# Mutating a minibinder against a DUF3291 domain-containing protein

The target is a DUF3291 domain-containing protein from a Chloroflexota bacterium.

Target sequence: MTPYWFSKKLPASRHGIENAIRLAFWAHGFGETYFTCVEPEPPIRCTGLWKSTTAFQVEWTPSDYFLLTMKEPNKDVLEAFERVLGHHALAAYRNAQGDVVVEWRAKNPDERWSELEKSGVTDLERLS

Starting binder: SKTPLEKVIEIGEKALERVSKVKDPEEGIRILFSAFPEIFEYISEANFSQLKRLLKKAGVPNTIKNLEGYINLLRVMLEIIKENPELVGEPQN

Folding the sequences together gives this model.
């Protein structure tokens, strides 16, 4: 399945994607979810809050990759992003701060997997 | 040329039509989630907040776990937009 943001002919704007993510979180019972984004151009980086207490970060470049970073794994947050992105994540691993990173790739997932294996990240798991 | 409102209604109705032909509920949900970002290009952040309030007032639940729920969400959303066309305008970014 081609990722949703890769397969669309219309430009995937930051505004449209942010609203789709807010809707997905609302539909998953998260209630009020807030995004604060710092870049209007790719890579787009946002910090999100769920129920005013659960923080997560996302970073994406349309037609390339999407990263979800969580201090604590949250299955419902992951499912919401899987529905927005239209694919299962490629990999999960821990970054230098020990946070969980979940990564989607639209291009060359096997090549990216090989890069991750060589990169020295910890707790690396292939998810698709 | 089509107005923003006409574009949004067409996007939503085409997605609902596509979903009616799918047997796998998860594929149906993915079809709907491919349509939402296209629709939301025409809705400002402030108007999206208002849309969410109107959806809640219309009784759309804040937890949706199946295809039938997402179909209902989109149908009610389109009716709200038809009744409140000011929610839709030219893309902001």

All structures and binding effects here are model predictions, and experiments might show something different.

## Step 1: glutamine in place of Phe40

This binder mutation is predicted to be severely damaging. Phe40, in helix 2, lies against the target's Asn19, Ala20 and Leu23, and with glutamine the complex cannot be modelled with confidence. A polar amide is probably a poor cover for this largely nonpolar patch.

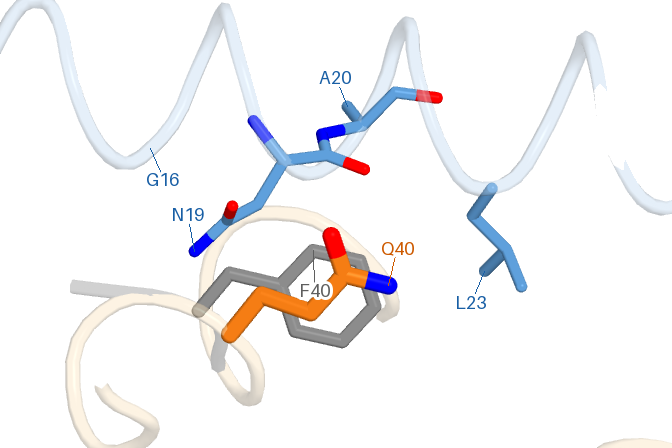
Glutamine in place of Phe40 near target Gly16, Asn19, Ala20 and Leu23, with the old side chain gray, the new one orange and target residues blue. These views use one predicted model apiece and draw its polar contacts as dashes; a bond that most other predictions lack is treated as absent in the text.

## Step 2: isoleucine in place of Pro37, serine in place of Gly89

The predicted effect is positive, and the pair enters the working design. In helix 2, Ile37 keeps proline's contact with target Ala20 and adds Tyr4 and Gly16, while binder Phe40 also reaches Gly16. Loop position 89 makes no lasting target contact either way. Fuller nonpolar packing is the likely explanation, though the mutations are not tested separately.

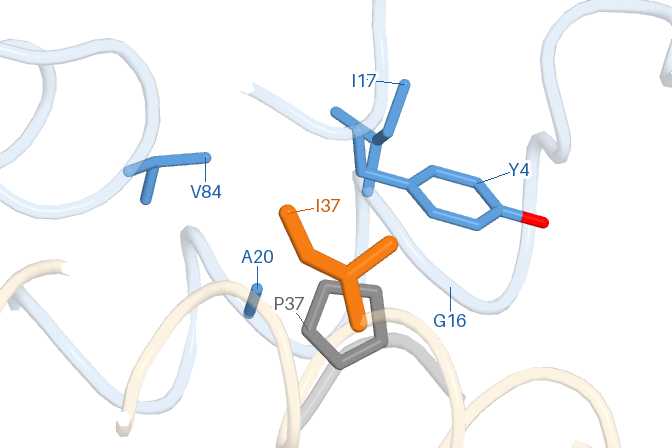
Isoleucine in place of Pro37, with target Tyr4, Gly16, Ile17, Ala20 and Val84.

## Step 3: alanine in place of Glu41, leucine in place of Lys52

Together these are predicted to boost binding, and both are kept. Glu41, in helix 2, hydrogen-bonds to target Tyr4 and rests on Ser13 and Gly16; alanine only grazes the target. In helix 3, Leu52 trades lysine's salt bridge with target Glu32 for packing against Trp26, and binder Ser49 picks up a hydrogen bond to Glu32. Covering the tryptophan may outweigh the lost polar contacts, but either mutation could be responsible.

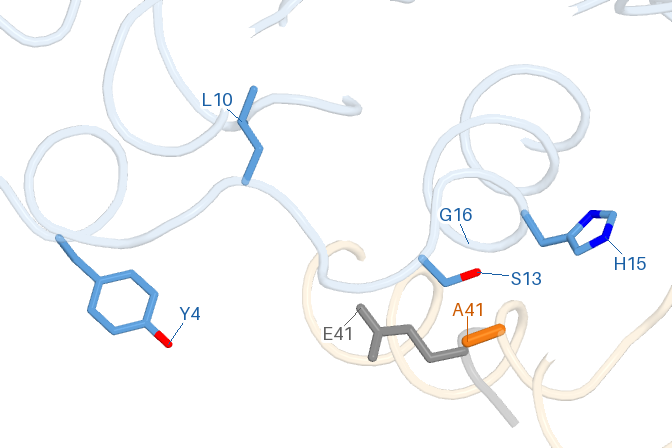
Alanine in place of Glu41, with target Tyr4, Ser13, His15 and Gly16.

## Step 4: tryptophan in place of Ile37, phenylalanine in place of Ile64

This variant ranks far worse than the working design. Trp37 leaves isoleucine's partners in this comparison, target Pro11 and Gly16, for Tyr4, Trp5, Ile17, Ala20 and Val84. In the loop, Phe64 preserves the backbone hydrogen bond and packing with target Ala27, and binder Lys65 gains salt bridges to Asp76 and Glu79. These richer contacts do not explain the drop, though either ring may be awkward to accommodate.

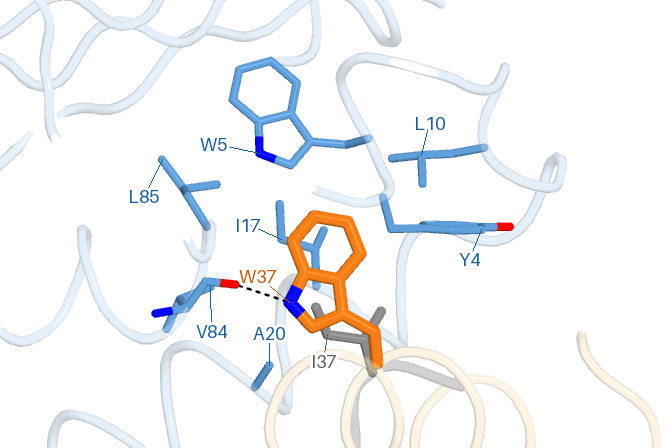
Tryptophan in place of Ile37, with target Tyr4, Trp5, Ile17, Ala20 and Val84.

## Step 5: lysine in place of Phe40, serine in place of Ala41

The predicted effect is strongly negative. No reliable complex emerges once helix 2 loses the ring covering target Gly16, Asn19, Ala20 and Leu23. Serine may contribute, but the echo of step 1 suggests that position 40 takes poorly to polar side chains.

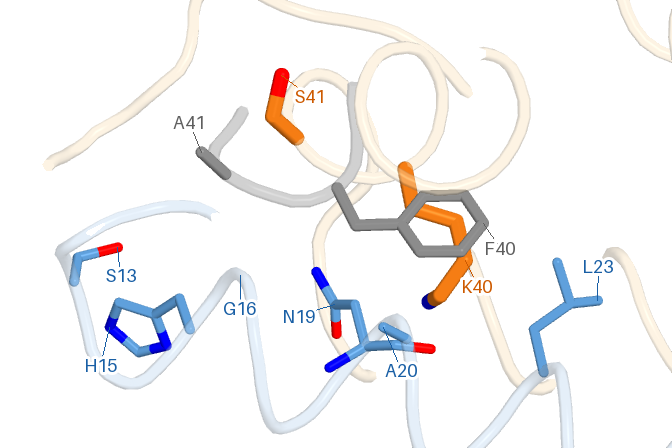
Lysine in place of Phe40 and serine in place of Ala41, with target Ser13, His15, Gly16, Asn19, Ala20 and Leu23.

## Step 6: glycine in place of Arg30, valine in place of Phe36

These mutations are predicted to diminish binding sharply. Both shrink side chains in helix 2: position 30 leaves target Gly86 and merely brushes Tyr4 and Lys8, while Val36 scarcely reaches Leu23, which phenylalanine packs against. Binder Ile29 also loses target Arg83, and Phe33 loses Ala24 and Val84. The helix seems to be unseated, perhaps partly because glycine favors helices so poorly.

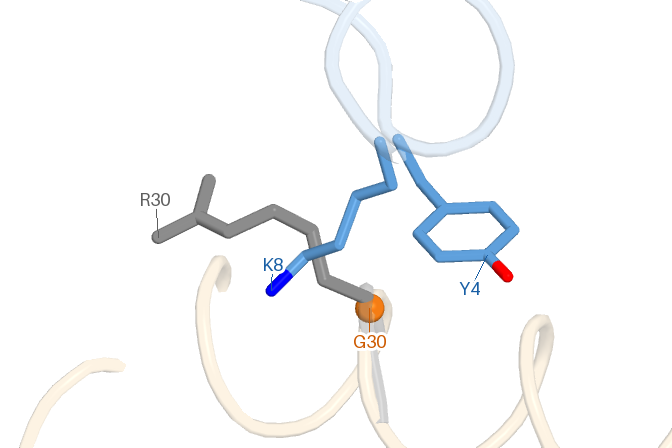
Glycine in place of Arg30, with the old binder laid onto the new pose and target Tyr4 and Lys8 drawn.

## Step 7: valine in place of Thr63

The mutation is predicted to be tolerated, ranking about level with the working design, which keeps threonine. Both residues only skim target Ala27 and Gly29 from this binder loop, so the hydroxyl appears to matter little.

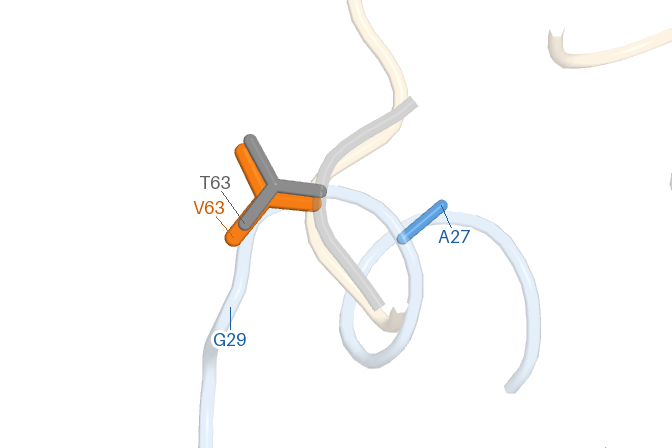
Valine in place of Thr63, with target Ala27 and Gly29.

## Step 8: aspartate in place of Glu45, tyrosine in place of Leu73

The pair ranks much worse. In helix 3, Glu45 lies along target Arg22; the shorter aspartate hydrogen-bonds to His15 and, through the backbone, to Arg22, but sits near the negatively charged Glu18. In helix 4, Tyr73 retains leucine's contact with target Leu23 and adds Trp26. Charge repulsion and crowding by the ring are both plausible causes.

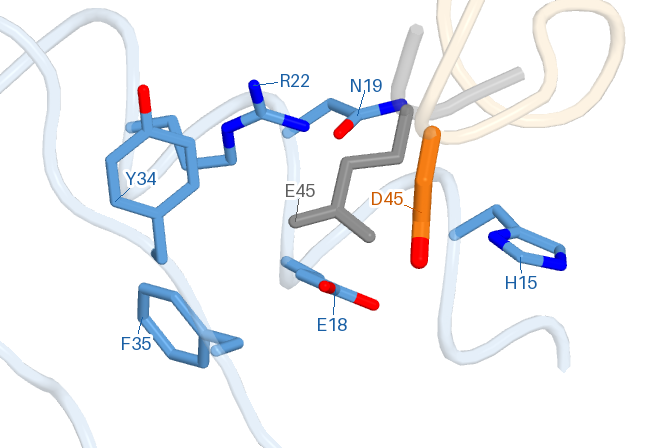
Aspartate in place of Glu45, with target His15, Glu18, Asn19 and Arg22.

## Step 9: aspartate in place of Phe33, threonine in place of Phe48

Predicted binding falls steeply. Phe33, in helix 2, covers target Ala24, Arg83 and Val84, whereas aspartate touches only Tyr4. In helix 3, Thr48 stays on target Asn19 and Arg22 and hydrogen-bonds to Asn19, but gives up Leu23. Binder Ile29, Arg30 and Phe40 lose contacts too. A carboxylate probably suits the greasy site at 33 badly, although threonine may share the blame.

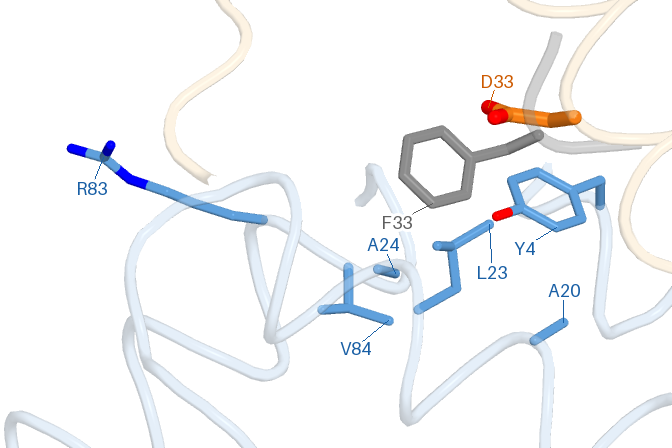
Aspartate in place of Phe33, with target Tyr4, Ala24, Arg83 and Val84.

## Step 10: aspartate in place of Arg30, methionine in place of Phe33

The combination is predicted to be damaging. Asp30 makes only glancing contact with target Arg83 and Gly86, where arginine packs against Gly86. Met33 holds Arg83 and Val84 but misses Ala24. The milder loss than in step 9 would fit methionine preserving some nonpolar packing, though the accompanying mutations differ.

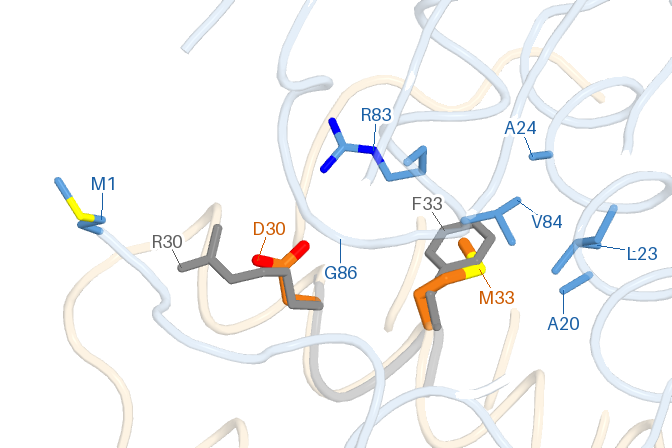
Methionine in place of Phe33 and aspartate in place of Arg30, with target Ala24, Arg83, Val84 and Gly86.

## Step 11: leucine in place of Phe48

This mutation is predicted to be advantageous and joins the working design. Leu48 keeps target Asn19 and Arg22 while releasing Leu23, and binder Ser49 loses its bond to Glu32. New backbone hydrogen bonds run from binder Ile43 and Asn93 to target His15, and from Gln92 to Ser13. A smaller but still nonpolar side chain may let the binder's loop and tail settle against the target.

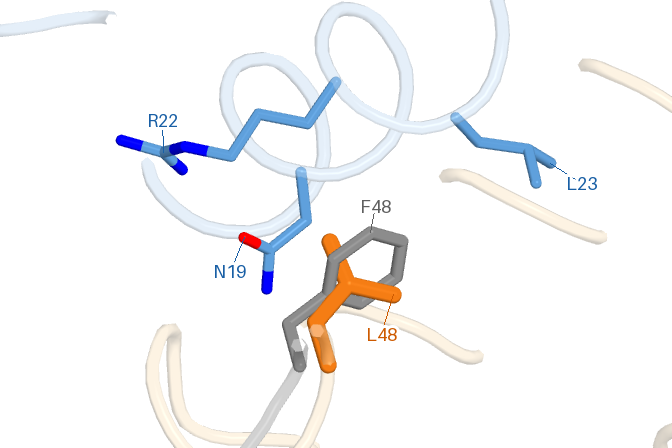
Leucine in place of Phe48, with target Asn19, Arg22 and Leu23.

## Step 12: aspartate in place of Ile29, serine in place of Ile43

Here the predicted effect is heavily negative. In helix 2, Asp29 swaps packing on target Arg83 for a salt bridge, while binder Tyr70 loses its hydrogen bond to that arginine. Ser43 keeps the loop's backbone bonds to target His15 and Asn19, but the tail's Gln92 and Asn93 lose contacts with His15. The new ion pair apparently cannot offset these losses, and either isoleucine may also support the binder's fold.

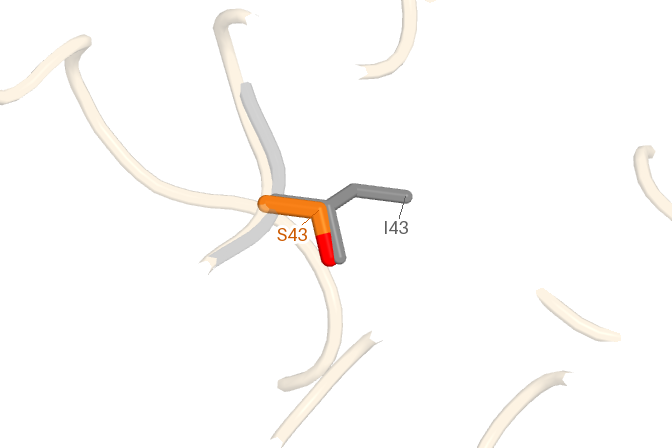
Serine in place of Ile43, with no target residue close enough to be drawn.

## Step 13: phenylalanine in place of Ile31, isoleucine in place of Phe33

The design ranks far worse with these mutations. Position 31, in helix 2, has no stable target contact before or after. Ile33, like methionine, keeps target Arg83 and Val84 but loses Ala24. Binder Glu26 gains a salt bridge to Arg83, while Tyr70 loses its hydrogen bond there and Phe40 leaves Gly16. Isoleucine may underfill the site, or Phe31 may disturb the binder itself.

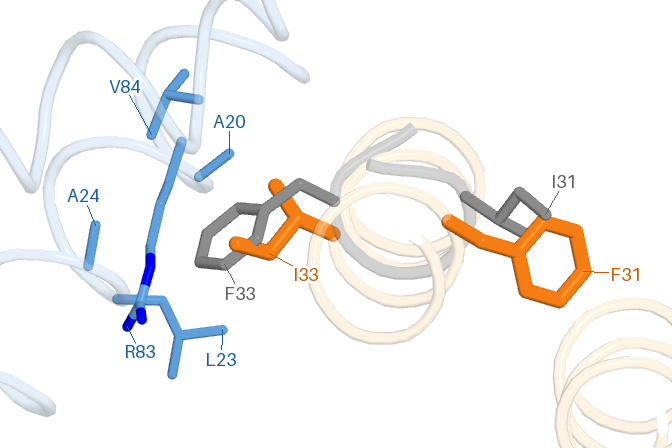
Isoleucine in place of Phe33 and phenylalanine in place of Ile31, with target Ala24, Arg83 and Val84.

## Step 14: arginine in place of Phe33

On its own, this mutation is predicted to diminish binding greatly. Like aspartate, arginine abandons target Ala24, Arg83 and Val84 for Tyr4, and binder Ile29 and Arg30 lose their hold on Arg83 and Gly86. The site seems to need nonpolar bulk, and of the residues tried, only phenylalanine reaches Ala24.

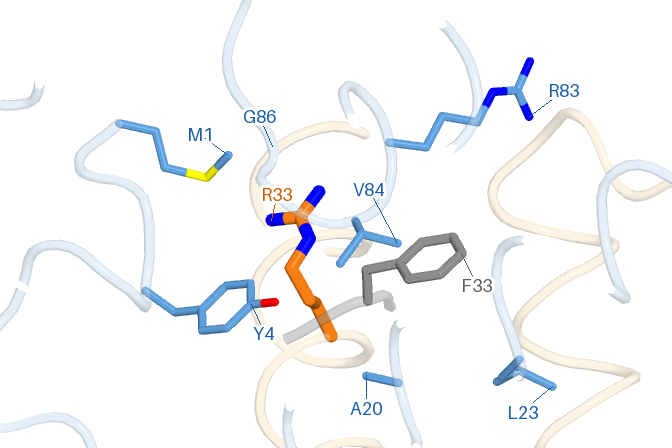
Arginine in place of Phe33, with target Tyr4, Arg83, Val84 and Gly86.

## Step 15: threonine in place of Arg30, threonine in place of Ile43

The predicted effect is negative. Thr30 hardly reaches target Gly86, and Thr43 retains the backbone bond to Asn19 but loses the one to His15. Backbone bonds from binder Phe40 to Asn19 and Asn93 to His15 also disappear. Every shorter residue tried at 30 loosens the Gly86 contact, but none is tested alone.

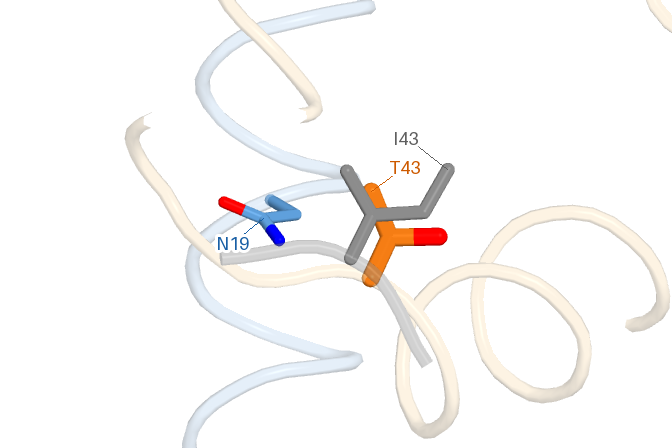
Threonine in place of Ile43, with target Asn19.

## Step 16: leucine in place of Ile37

Leucine ranks worse and is not kept. Ile37 now sits against target Gly16 and Ile17, whereas its isomer shifts to Ile17 and Ala20. The binder gains contacts with target Leu23, Glu32 and Arg83, but Gln92 and Asn93 lose contacts with His15. Shape seems to matter, since proline, tryptophan and leucine all miss Gly16.

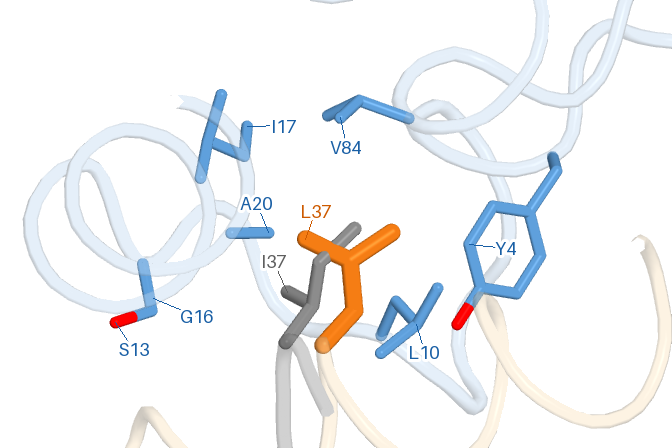
Leucine in place of Ile37, with target Gly16, Ile17 and Ala20.

## The final design

The best design is the one from step 11, carrying Ile37, Ala41, Leu48, Leu52 and Ser89. It ranks far better than the start, with a confidently predicted interface.

Final binder: SKTPLEKVIEIGEKALERVSKVKDPEEGIRILFSAFIEIFAYISEANLSQLLRLLKKAGVPNTIKNLEGYINLLRVMLEIIKENPELVSEPQN

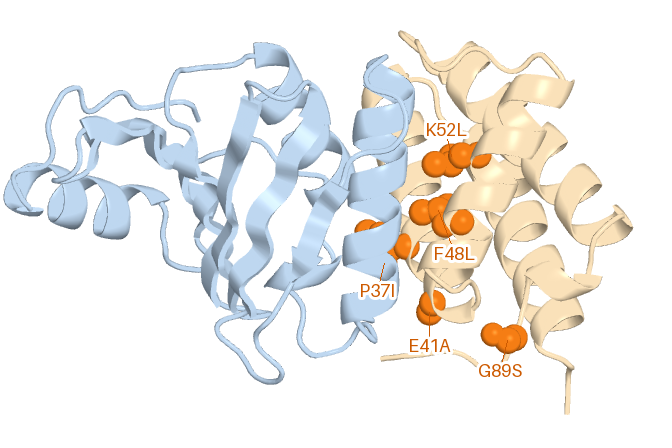
The whole final complex, with the target pale blue, the binder pale orange and side chains that differ from the start as orange spheres.

## What this target wants from a binder

The predictions favor a nonpolar face on binder helix 2: Phe33 over target Ala24, Arg83 and Val84, Phe40 over Gly16, Asn19, Ala20 and Leu23, and the beta-branched Ile37 against Gly16 and Ile17. In helix 3, they prefer leucine to phenylalanine at 48, beside target Asn19 and Arg22. Backbone hydrogen bonds from binder Ile43 and the tail to target His15, and from Asn62 and Ile64 to Gly29 and Ala27, complete the modelled interface.

Paired mutations give more tentative support to Leu52 on target Trp26, Phe36 and Leu73 on Leu23, Ile29 on Arg83, the long Arg30 at Gly86, and Glu45 at Arg22.

The predictions argue against polar or charged residues at binder positions 33 and 40 and, less certainly, against tryptophan at 37 or an acid near target Glu18. Extra contacts and salt bridges do not by themselves raise predicted binding when the established packing is disturbed.